Biochemist: The target is a DsrE family protein from Desulfovibrio: MADALCLHIDANDPARLRLALKNARNYLTVVGEAPVTLLANGPAVNLFTAPNPELEAMAAELTGKGVRIELCQFALNEHKITPEQLWSCCTVVPAGMGALVEMQRKGYAYVKP

The starting nanobody is: QVQLVESGGGLVQAGGSLRLSCAASGFTFSPSYMAWYRQAPGKEREWVAAITTVSGYTRYADSVKGRFTISRDNAKNTVYLQMNSLKPEDTAVYYCNVVVLDPGGEPSNYWGQGTQVTVSA

In silico complex, binder last:
């Protein structure tokens, strides 16, 4: 299994999400199988509530390939986002920074697109 | 070459039901995401429901939850919208939306011509 990859986004910018999803896909295309997590905190959590056919389709494909999409609970609370508003491919972690620190301790490569 | 053909629209009394169909053809790759949108006179097009092909996950706009059901038939390459307990507020042109991902993960987004749904009081 290839080296684990963490992709981190924090801006409410669809172009950043699109780039992160493409990075994850391209990485898996080259390496075949690896732990890949996209972590969203701050304003980026808003991206996962919007009707966006292209981005949702791309995200669903990647989670079907085992990519995890993790959203920071503190950010969701700050932006008043409830779980039923999220795309189904999303999971929630207690604190985004805690998840980032833990992944780096586990040897994940850190990339912020 | 890609064609999306909606059918099943019409005039119905409030409280009634309709079933919309969208037959999809001409794709090189299987659709990844299928959705229904609607546009009422004088309003912007709004999302109604979506289904993903990978997970089969369905999502609905709040205004239609519990009344509408999206489904698909992979053998017929067709997506359906079952509309129950229809209200005059559901009156709109309903559009089929399909997203296809190529092998590189690039999305292409397609729309049908629309089918009119009219709900009388």
């Amino acid at each position: 299994m290839a080296d684990a990859l963490c992709l981190h986004i924090d801006a409410n910018d669809p172009a950043r999400l699109r780039l992160a999803l493409k990075n994850a896909r391209n990485y898996l295309t080259v390496v075949g199988e690896a732990p890949v997590t996209l972590l969203a905190n701050g304003p980026a959590v808003n991206l996962f509530t919007a009707p966006n056919p292209e981005l949702e389709a791309m995200a669903a494909e990647l989670t079907g390939k085992g990519v995890r999409i993790e959203l920071c609970q503190f950010a969701l609370n700050e932006h008043k986002i409830t779980p039923e508003q999220l795309w189904s491919c999303c999971t929630v972690v207690p604190a985004g920074m805690g998840a980032l620190v833990e992944m780096q301790r586990k040897g994940y490569a850190y990339v912020k697109p | 070459q890609v064609q999306l053909v909606e059918s099943g629209g019409g005039l119905v009394q409030a409280g009634g039901s309709l079933r919309l169909s969208c037959a999809a053809s001409g794709f090189t790759f299987s659709p990844s995401y299928m959705a229904w949108y609607r546009q009422a006179p004088g309003k912007e097009r709004e999302w109604v429901a979506a289904i993903t092909t990978v997970s089969g996950y369905t999502r609905y706009a709040d205004s239609v939850k519990g009344r509408f059901t999206i489904s698909r038939d992979n053998a017929k390459n067709t997506v359906y919208l079952q509309m129950n307990s229809l209200k005059p507020e559901d009156t709109a042109v309903y559009y089929c939306n399909v997203v296809v991902l190529d092998p590189g993960g690039e999305p292409s987004n397609y729309w049908g011509q629309g089918t009119q749904v009219t709900v009388s009081a």

All structures and outcomes here are computed predictions, and none is a measurement.

Numbering each chain sequentially, what does L101F/P103H do to the binder?

Structural biologist: In CDR3, Leu101 rests against the target's Met58 and Glu61, while the Pro103 backbone hydrogen-bonds to target Arg25. By the model, this variant is far less likely to bind than the start, which we keep. It has no reliable placement on the target. Phenylalanine may fit poorly in leucine's space, though either change could be responsible.

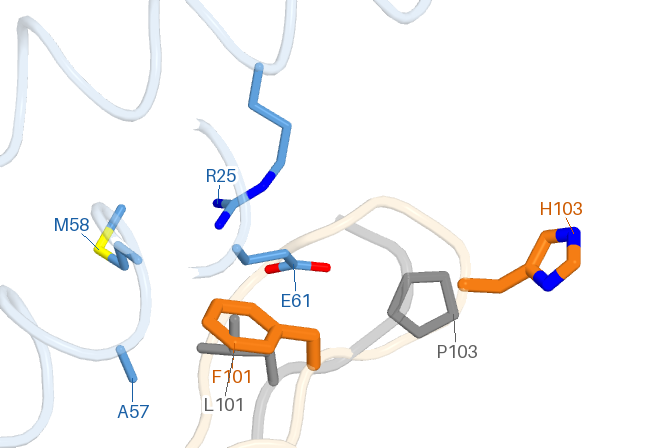
L101F/P103H, with old side chains in gray, new ones in orange, and target Arg25, Ala57, Met58 and Glu61 in blue. The close-ups each come from a single predicted structure, whose polar contacts are dashed; the text counts only contacts that most of the models share.

Biochemist: What about Y57L/G105S?

Structural biologist: Tyr57 in CDR2 lies against target Ser88, and Gly105 in CDR3 grazes target Arg25 and Met58. The model makes binding less likely, so the start stays. Leu57 still meets Ser88. The binder's Ser105 and Asp102 gain backbone hydrogen bonds to Arg25 while Pro103 loses its own, suggesting an unhelpful rearrangement of the loop.

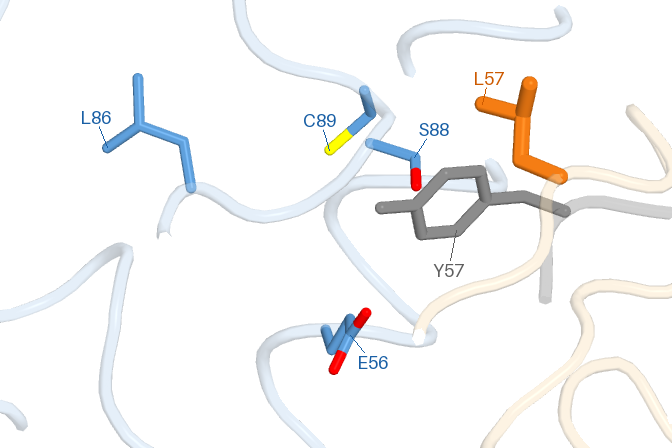
Y57L beside target Glu56, Leu86, Ser88 and Cys89.

Biochemist: And R59H/N109R?

Structural biologist: Arg59 in CDR2 forms a salt bridge with target Glu56 and leans on target Trp87; Asn109 in CDR3 contacts target Glu54. This variant is less likely to bind, by the model, and its position is uncertain. Histidine is shorter than arginine and mostly neutral, so it probably cannot sustain the salt bridge.

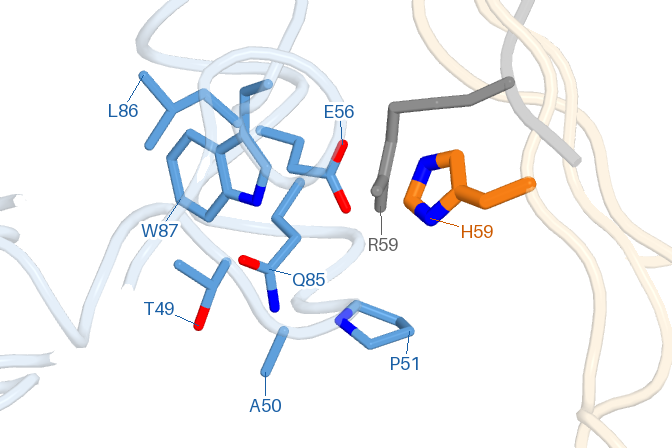
R59H among target residues including Glu56, Leu86 and Trp87.

Biochemist: How does Y33L/L101N fare?

Structural biologist: Tyr33 in CDR1 covers Pro53, Glu56 and Ala57 on a target helix, and Leu101 meets Met58 and Glu61 farther along it. Predicted binding becomes far less likely, with no dependable complex. Losing a broad ring and making the leucine site polar could each weaken the nonpolar contact with that helix.

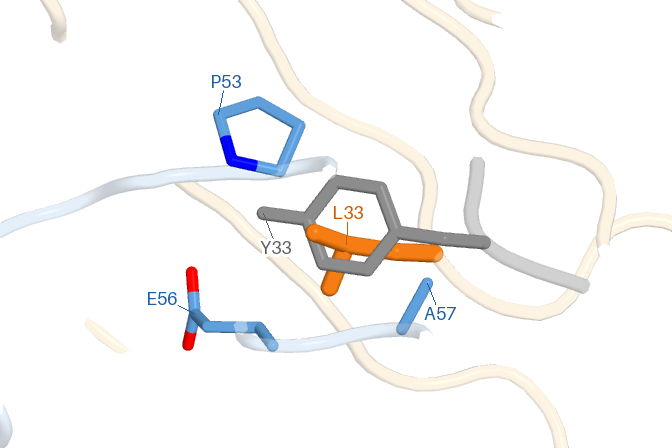
Y33L with target Pro53, Glu56 and Ala57.

Biochemist: What happens with T52I/G104N?

Structural biologist: Thr52 in CDR2 touches target Ala60, and the Gly104 backbone in CDR3 hydrogen-bonds to target Arg25. The variant is more likely to bind, by the model, and becomes the best design so far. Ile52 reaches target Glu56 as well as Ala60, and Asn104 keeps the backbone bond. Target Ala57 now contacts the binder's Leu101 instead of Tyr33. Isoleucine plausibly suits Ala60's methyl group better than polar threonine does, but the two changes cannot be separated.

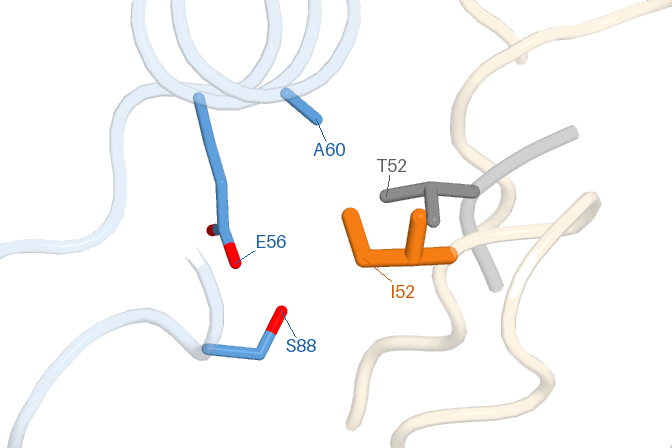
T52I near target Glu56, Ala60 and Ser88.

Biochemist: Building on that, what does L101F/E106F do?

Structural biologist: Leu101 sits against target Ala57, Met58 and Glu61, and Glu106 in CDR3 makes a salt bridge with target Lys22. The model finds this pair far less likely to bind and cannot place it with confidence. Phenylalanine at 106 has no charge to offer the lysine, and at 101 it may again be too bulky.

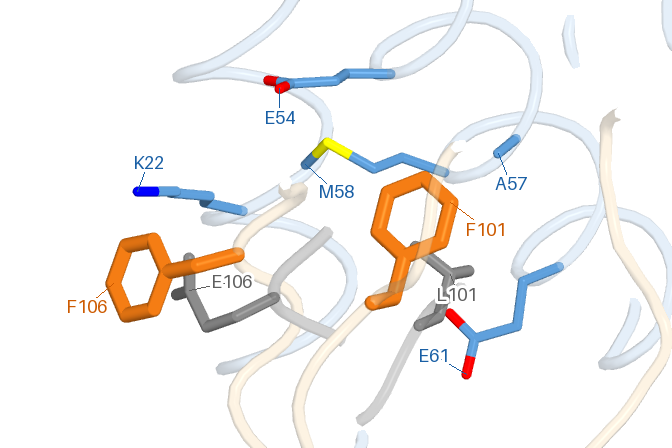
L101F/E106F overlaid on the earlier design's pose, with target Lys22, Glu54, Ala57, Met58 and Glu61.

Biochemist: And V99W/G105E?

Structural biologist: Val99 in CDR3 nestles against target Pro53, Glu54 and Ala57, while Gly105 skims target Arg25, Met58 and Glu61. Binding is far less likely by the model, and no trustworthy arrangement emerges. Tryptophan may overfill the valine's space, and the new glutamate could be repelled by Glu61.

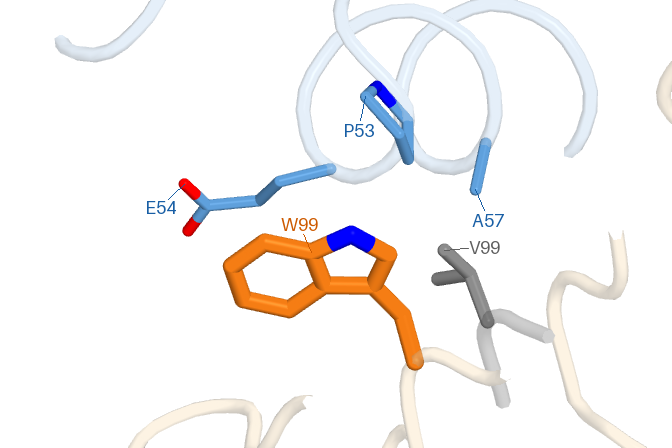
V99W beside target Pro53, Glu54 and Ala57.

Biochemist: What comes of N104W/P107V?

Structural biologist: Asn104 bonds to target Arg25 through its backbone, and Pro107, also in CDR3, rests on target Glu54 and Met58. The prediction is a variant far less likely to bind, with uncertain contacts. Proline restricts the backbone, so replacing it may loosen the loop, though the large tryptophan could also interfere.

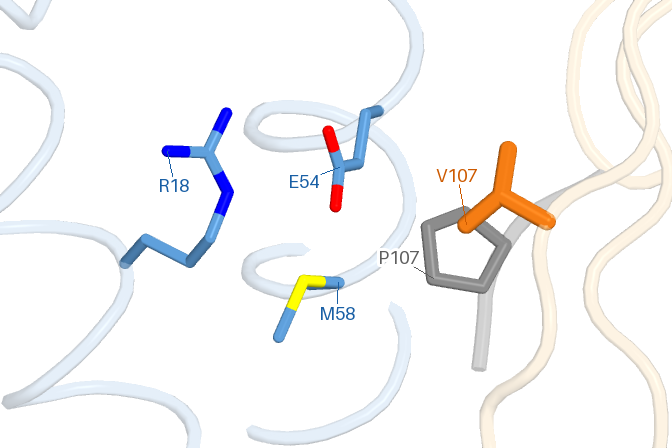
P107V with target Arg18, Glu54 and Met58.

Biochemist: How about S55A/R59G?

Structural biologist: Ser55 in CDR2 has no consistent partner, whereas Arg59 pairs with target Glu56 and lies against Trp87. The model rates binding far less likely and settles on no clear pose. Losing the arginine is the likelier cause, since glycine supplies neither its charge nor its long contact surface.

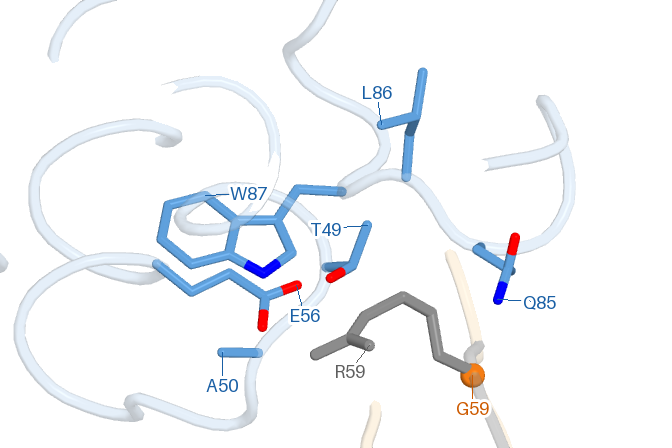
R59G superimposed on the earlier design's pose, near target Glu56, Leu86 and Trp87.

Biochemist: What does N104Y/P107S give?

Structural biologist: These again replace the asparagine bonded to target Arg25 and the proline against target Glu54 and Met58. This variant is far less likely to bind, by the model, and cannot be positioned reliably. Both variants that remove Pro107 also put an aromatic residue at 104, so a looser loop and added bulk remain competing explanations.

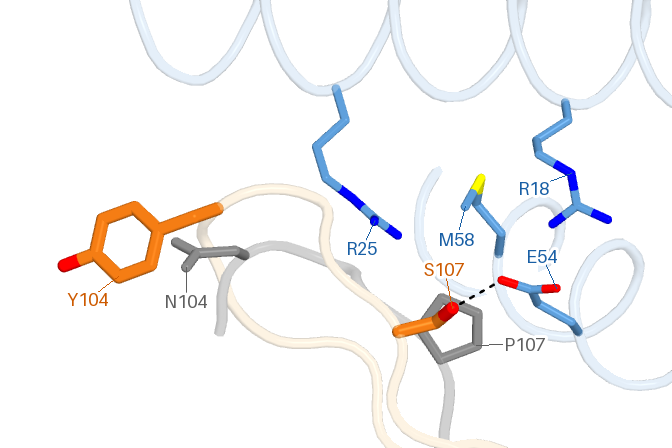
N104Y/P107S with target Arg18, Arg25, Glu54 and Met58.

Biochemist: And L101A/G105N?

Structural biologist: Leu101 spans target Ala57, Met58 and Glu61, with Gly105 lightly touching target Arg25, Met58 and Glu61. Modelled binding is far less likely, and the geometry is unresolved. Alanine is probably too short to cover the leucine's patch, while asparagine may crowd the loop at 105.

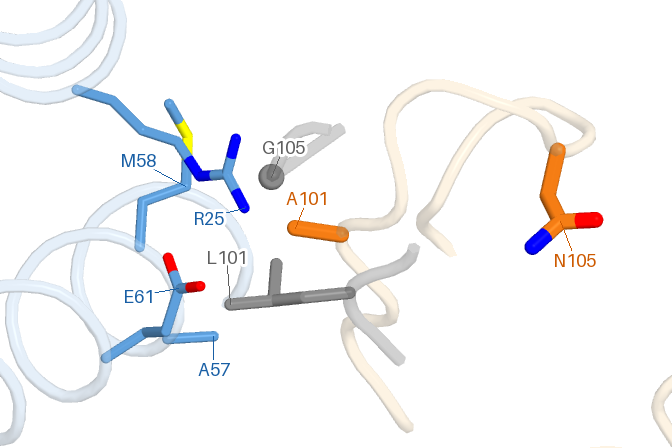
L101A/G105N laid onto the earlier design's pose, with target Arg25, Ala57, Met58 and Glu61.

Biochemist: What about S32A/Y57S?

Structural biologist: Ser32 in CDR1 just brushes target Ala57, and the binder's Tyr57 lies against target Ser88. By the model, this one is more likely to bind, and it carries forward as the best design so far. Ala32 and Ser57 touch those respective partners only lightly, while the binder's Tyr33 regains contact with target Ala57. The nanobody may settle better against the helix, but the contacts explain little of the gain.

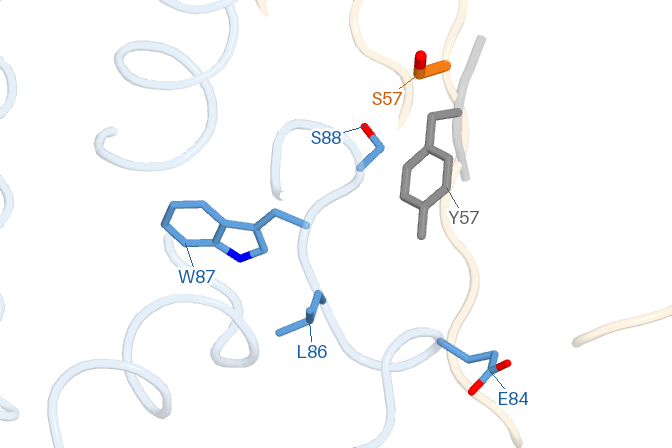
Y57S near target Glu84, Leu86, Trp87 and Ser88.

Biochemist: From there, how does S57L/V99L do?

Structural biologist: Ser57 grazes target Ser88, and Val99 fits against target Pro53, Glu54 and Ala57. The variant comes out far less likely to bind in the model, without a credible placement. Leucine is longer than valine and branches differently, which may matter in a snug site. Both variants with Leu57 lose ground, however, so that change may contribute.

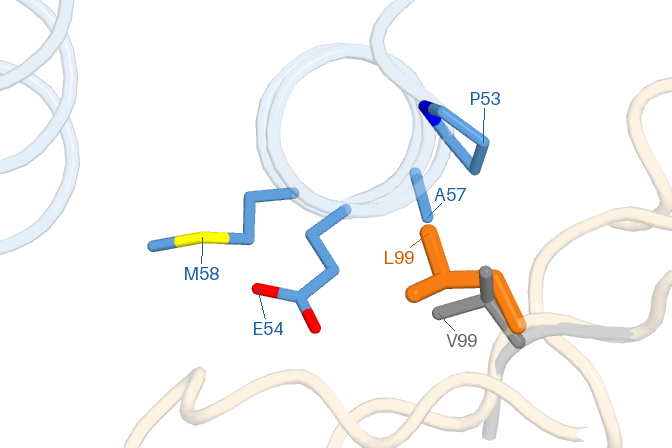
V99L overlaid on the earlier design's pose, with target Pro53, Glu54, Ala57 and Met58.

Biochemist: And Y33A/I52W?

Structural biologist: Tyr33 covers target Pro53, Glu56 and Ala57, and Ile52 meets target Ala60. The model judges binding far less likely and leaves the new contacts undetermined. Alanine would leave much of the tyrosine's patch bare, and tryptophan may be too large beside Ala60.

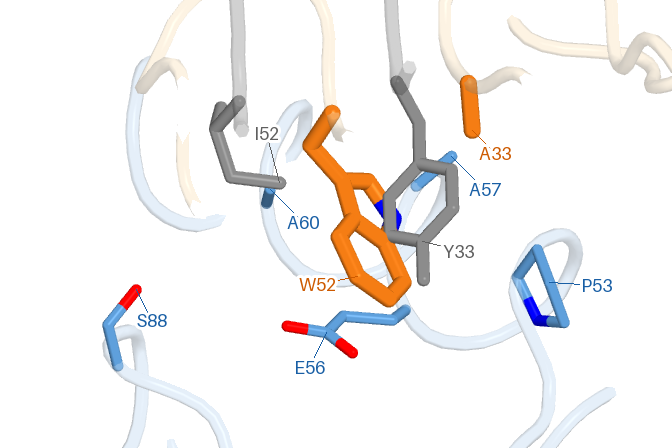
Y33A/I52W with target Pro53, Glu56, Ala57, Ala60 and Ser88.

Biochemist: What happens with I52Y/G105W?

Structural biologist: Ile52 contacts target Ala60, while Gly105 only skims target Arg25, Met58 and Glu61. The result is far less likely to bind, by the model. Yet Tyr52 hydrogen-bonds to target Glu56 and touches Ala60 and Ser88. Trp105 lies against target Leu21, Lys22, Arg25, Met58 and Leu62, and hydrogen-bonds to Glu61.

The cost appears elsewhere in the binder: Leu101 loses target Ala57, Pro107 loses Met58, and Asn104 loses its backbone bond to Arg25. The rings seem to gain their contacts by displacing CDR3, so a side chain that touches more need not improve the interface.

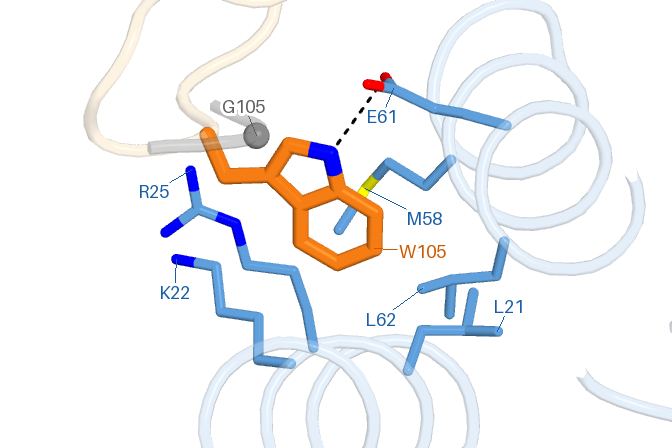
G105W among target Leu21, Lys22, Arg25, Met58, Glu61 and Leu62.

Biochemist: What does P103D/E106D do?

Structural biologist: Pro103 bonds through its backbone to target Arg25, and Glu106 pairs with target Lys22. The model finds the variant about as likely to bind, so the best design so far is unchanged. The aspartates preserve both interactions, and the binder's Asn104 adds a backbone hydrogen bond to Lys22. Presumably the bond at 103 does not require proline, and a shorter acid at 106 suffices.

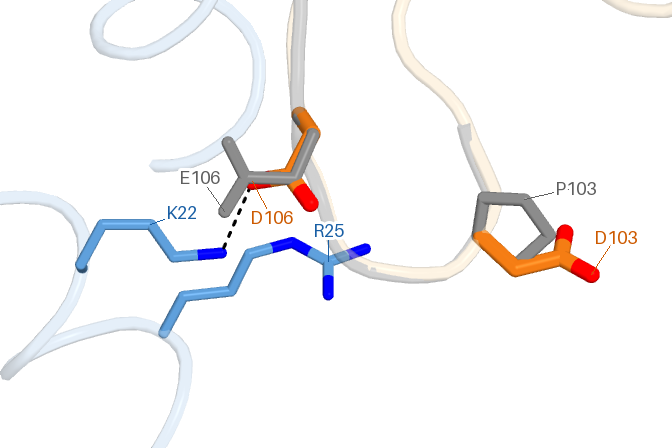
P103D/E106D beside target Lys22 and Arg25.

Biochemist: How about I52G/P103L?

Structural biologist: Ile52 rests on target Ala60, and Pro103 has its backbone bond to target Arg25. Binding is predicted to be far less likely. Leu103 retains the bond, but Gly52 makes no lasting contact. That points toward the missing isoleucine side chain, although a cost from Leu103 is not excluded.

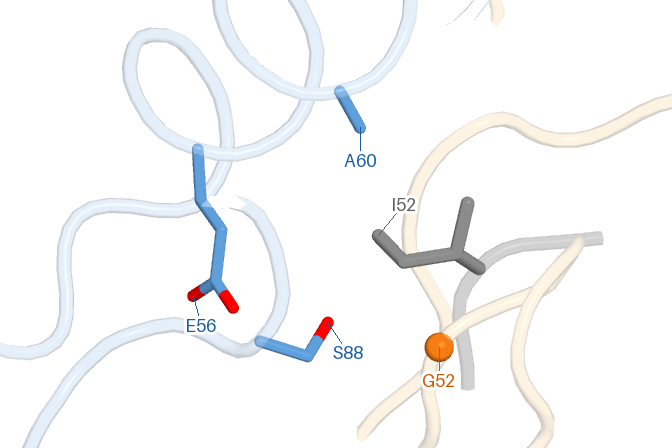
I52G near target Glu56, Ala60 and Ser88.

Biochemist: And A32V/S57G?

Structural biologist: The binder's Ala32 and Ser57 make only glancing contact with target Ala57 and Ser88, respectively. This variant is more likely to bind, by the model, and both changes are kept. Val32 now sits against target Ala57, while Gly57 still only brushes Ser88. Valine may fill a small gap beside the helix, though glycine could also help CDR2 settle.

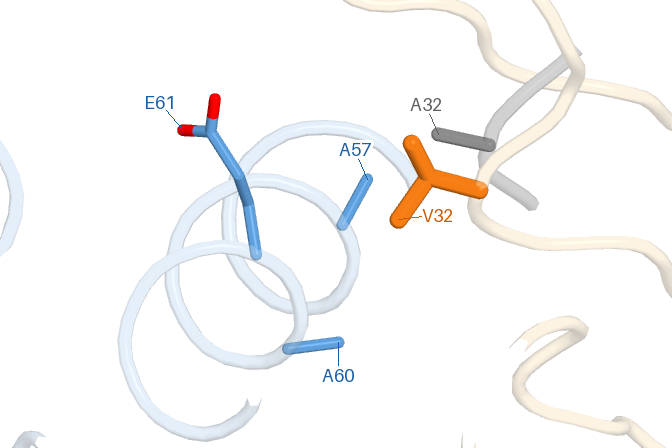
A32V with target Ala57, Ala60 and Glu61.

Biochemist: Which design is best overall?

Structural biologist: That one, which carries S32V/T52I/Y57G/G104N and is far more likely to bind than the start, by the model, with a confidently predicted interface. Its sequence is: QVQLVESGGGLVQAGGSLRLSCAASGFTFSPVYMAWYRQAPGKEREWVAAIITVSGGTRYADSVKGRFTISRDNAKNTVYLQMNSLKPEDTAVYYCNVVVLDPNGEPSNYWGQGTQVTVSA

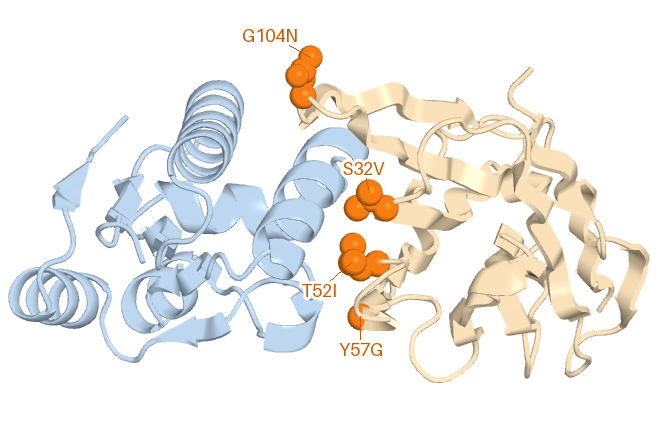
The final complex, with the target in pale blue, the binder in pale orange and side chains that differ from the start as orange spheres.

Biochemist: So what does this target want from a binder?

Structural biologist: The predictions favor a close, largely nonpolar fit along the target helix from Pro53 to Glu61. The binder supplies it with aromatic Tyr33, moderately sized aliphatic residues at Val32, Ile52, Val99 and Leu101, and the ring of Pro107. Its Asn97 and Asn109 also touch that helix, and framework Trp47 meets target Pro51.

Around this patch, they favor complementary charges: arginine at binder position 59 for target Glu56, also lying against Leu86 and Trp87, and either acid at 106 for target Lys22. Target Arg25 is held by the binder's backbone at 103 and 104, where loop shape probably matters most. Small residues are preferred at binder position 57, and glycine at 105.

Because the changes come in pairs, each preference is an inference. Still, the predictions argue against aromatic bulk at 52, 99, 101, 104 or 105, against cutting back Tyr33, Ile52 or Leu101, and against giving up Pro107 or either salt bridge.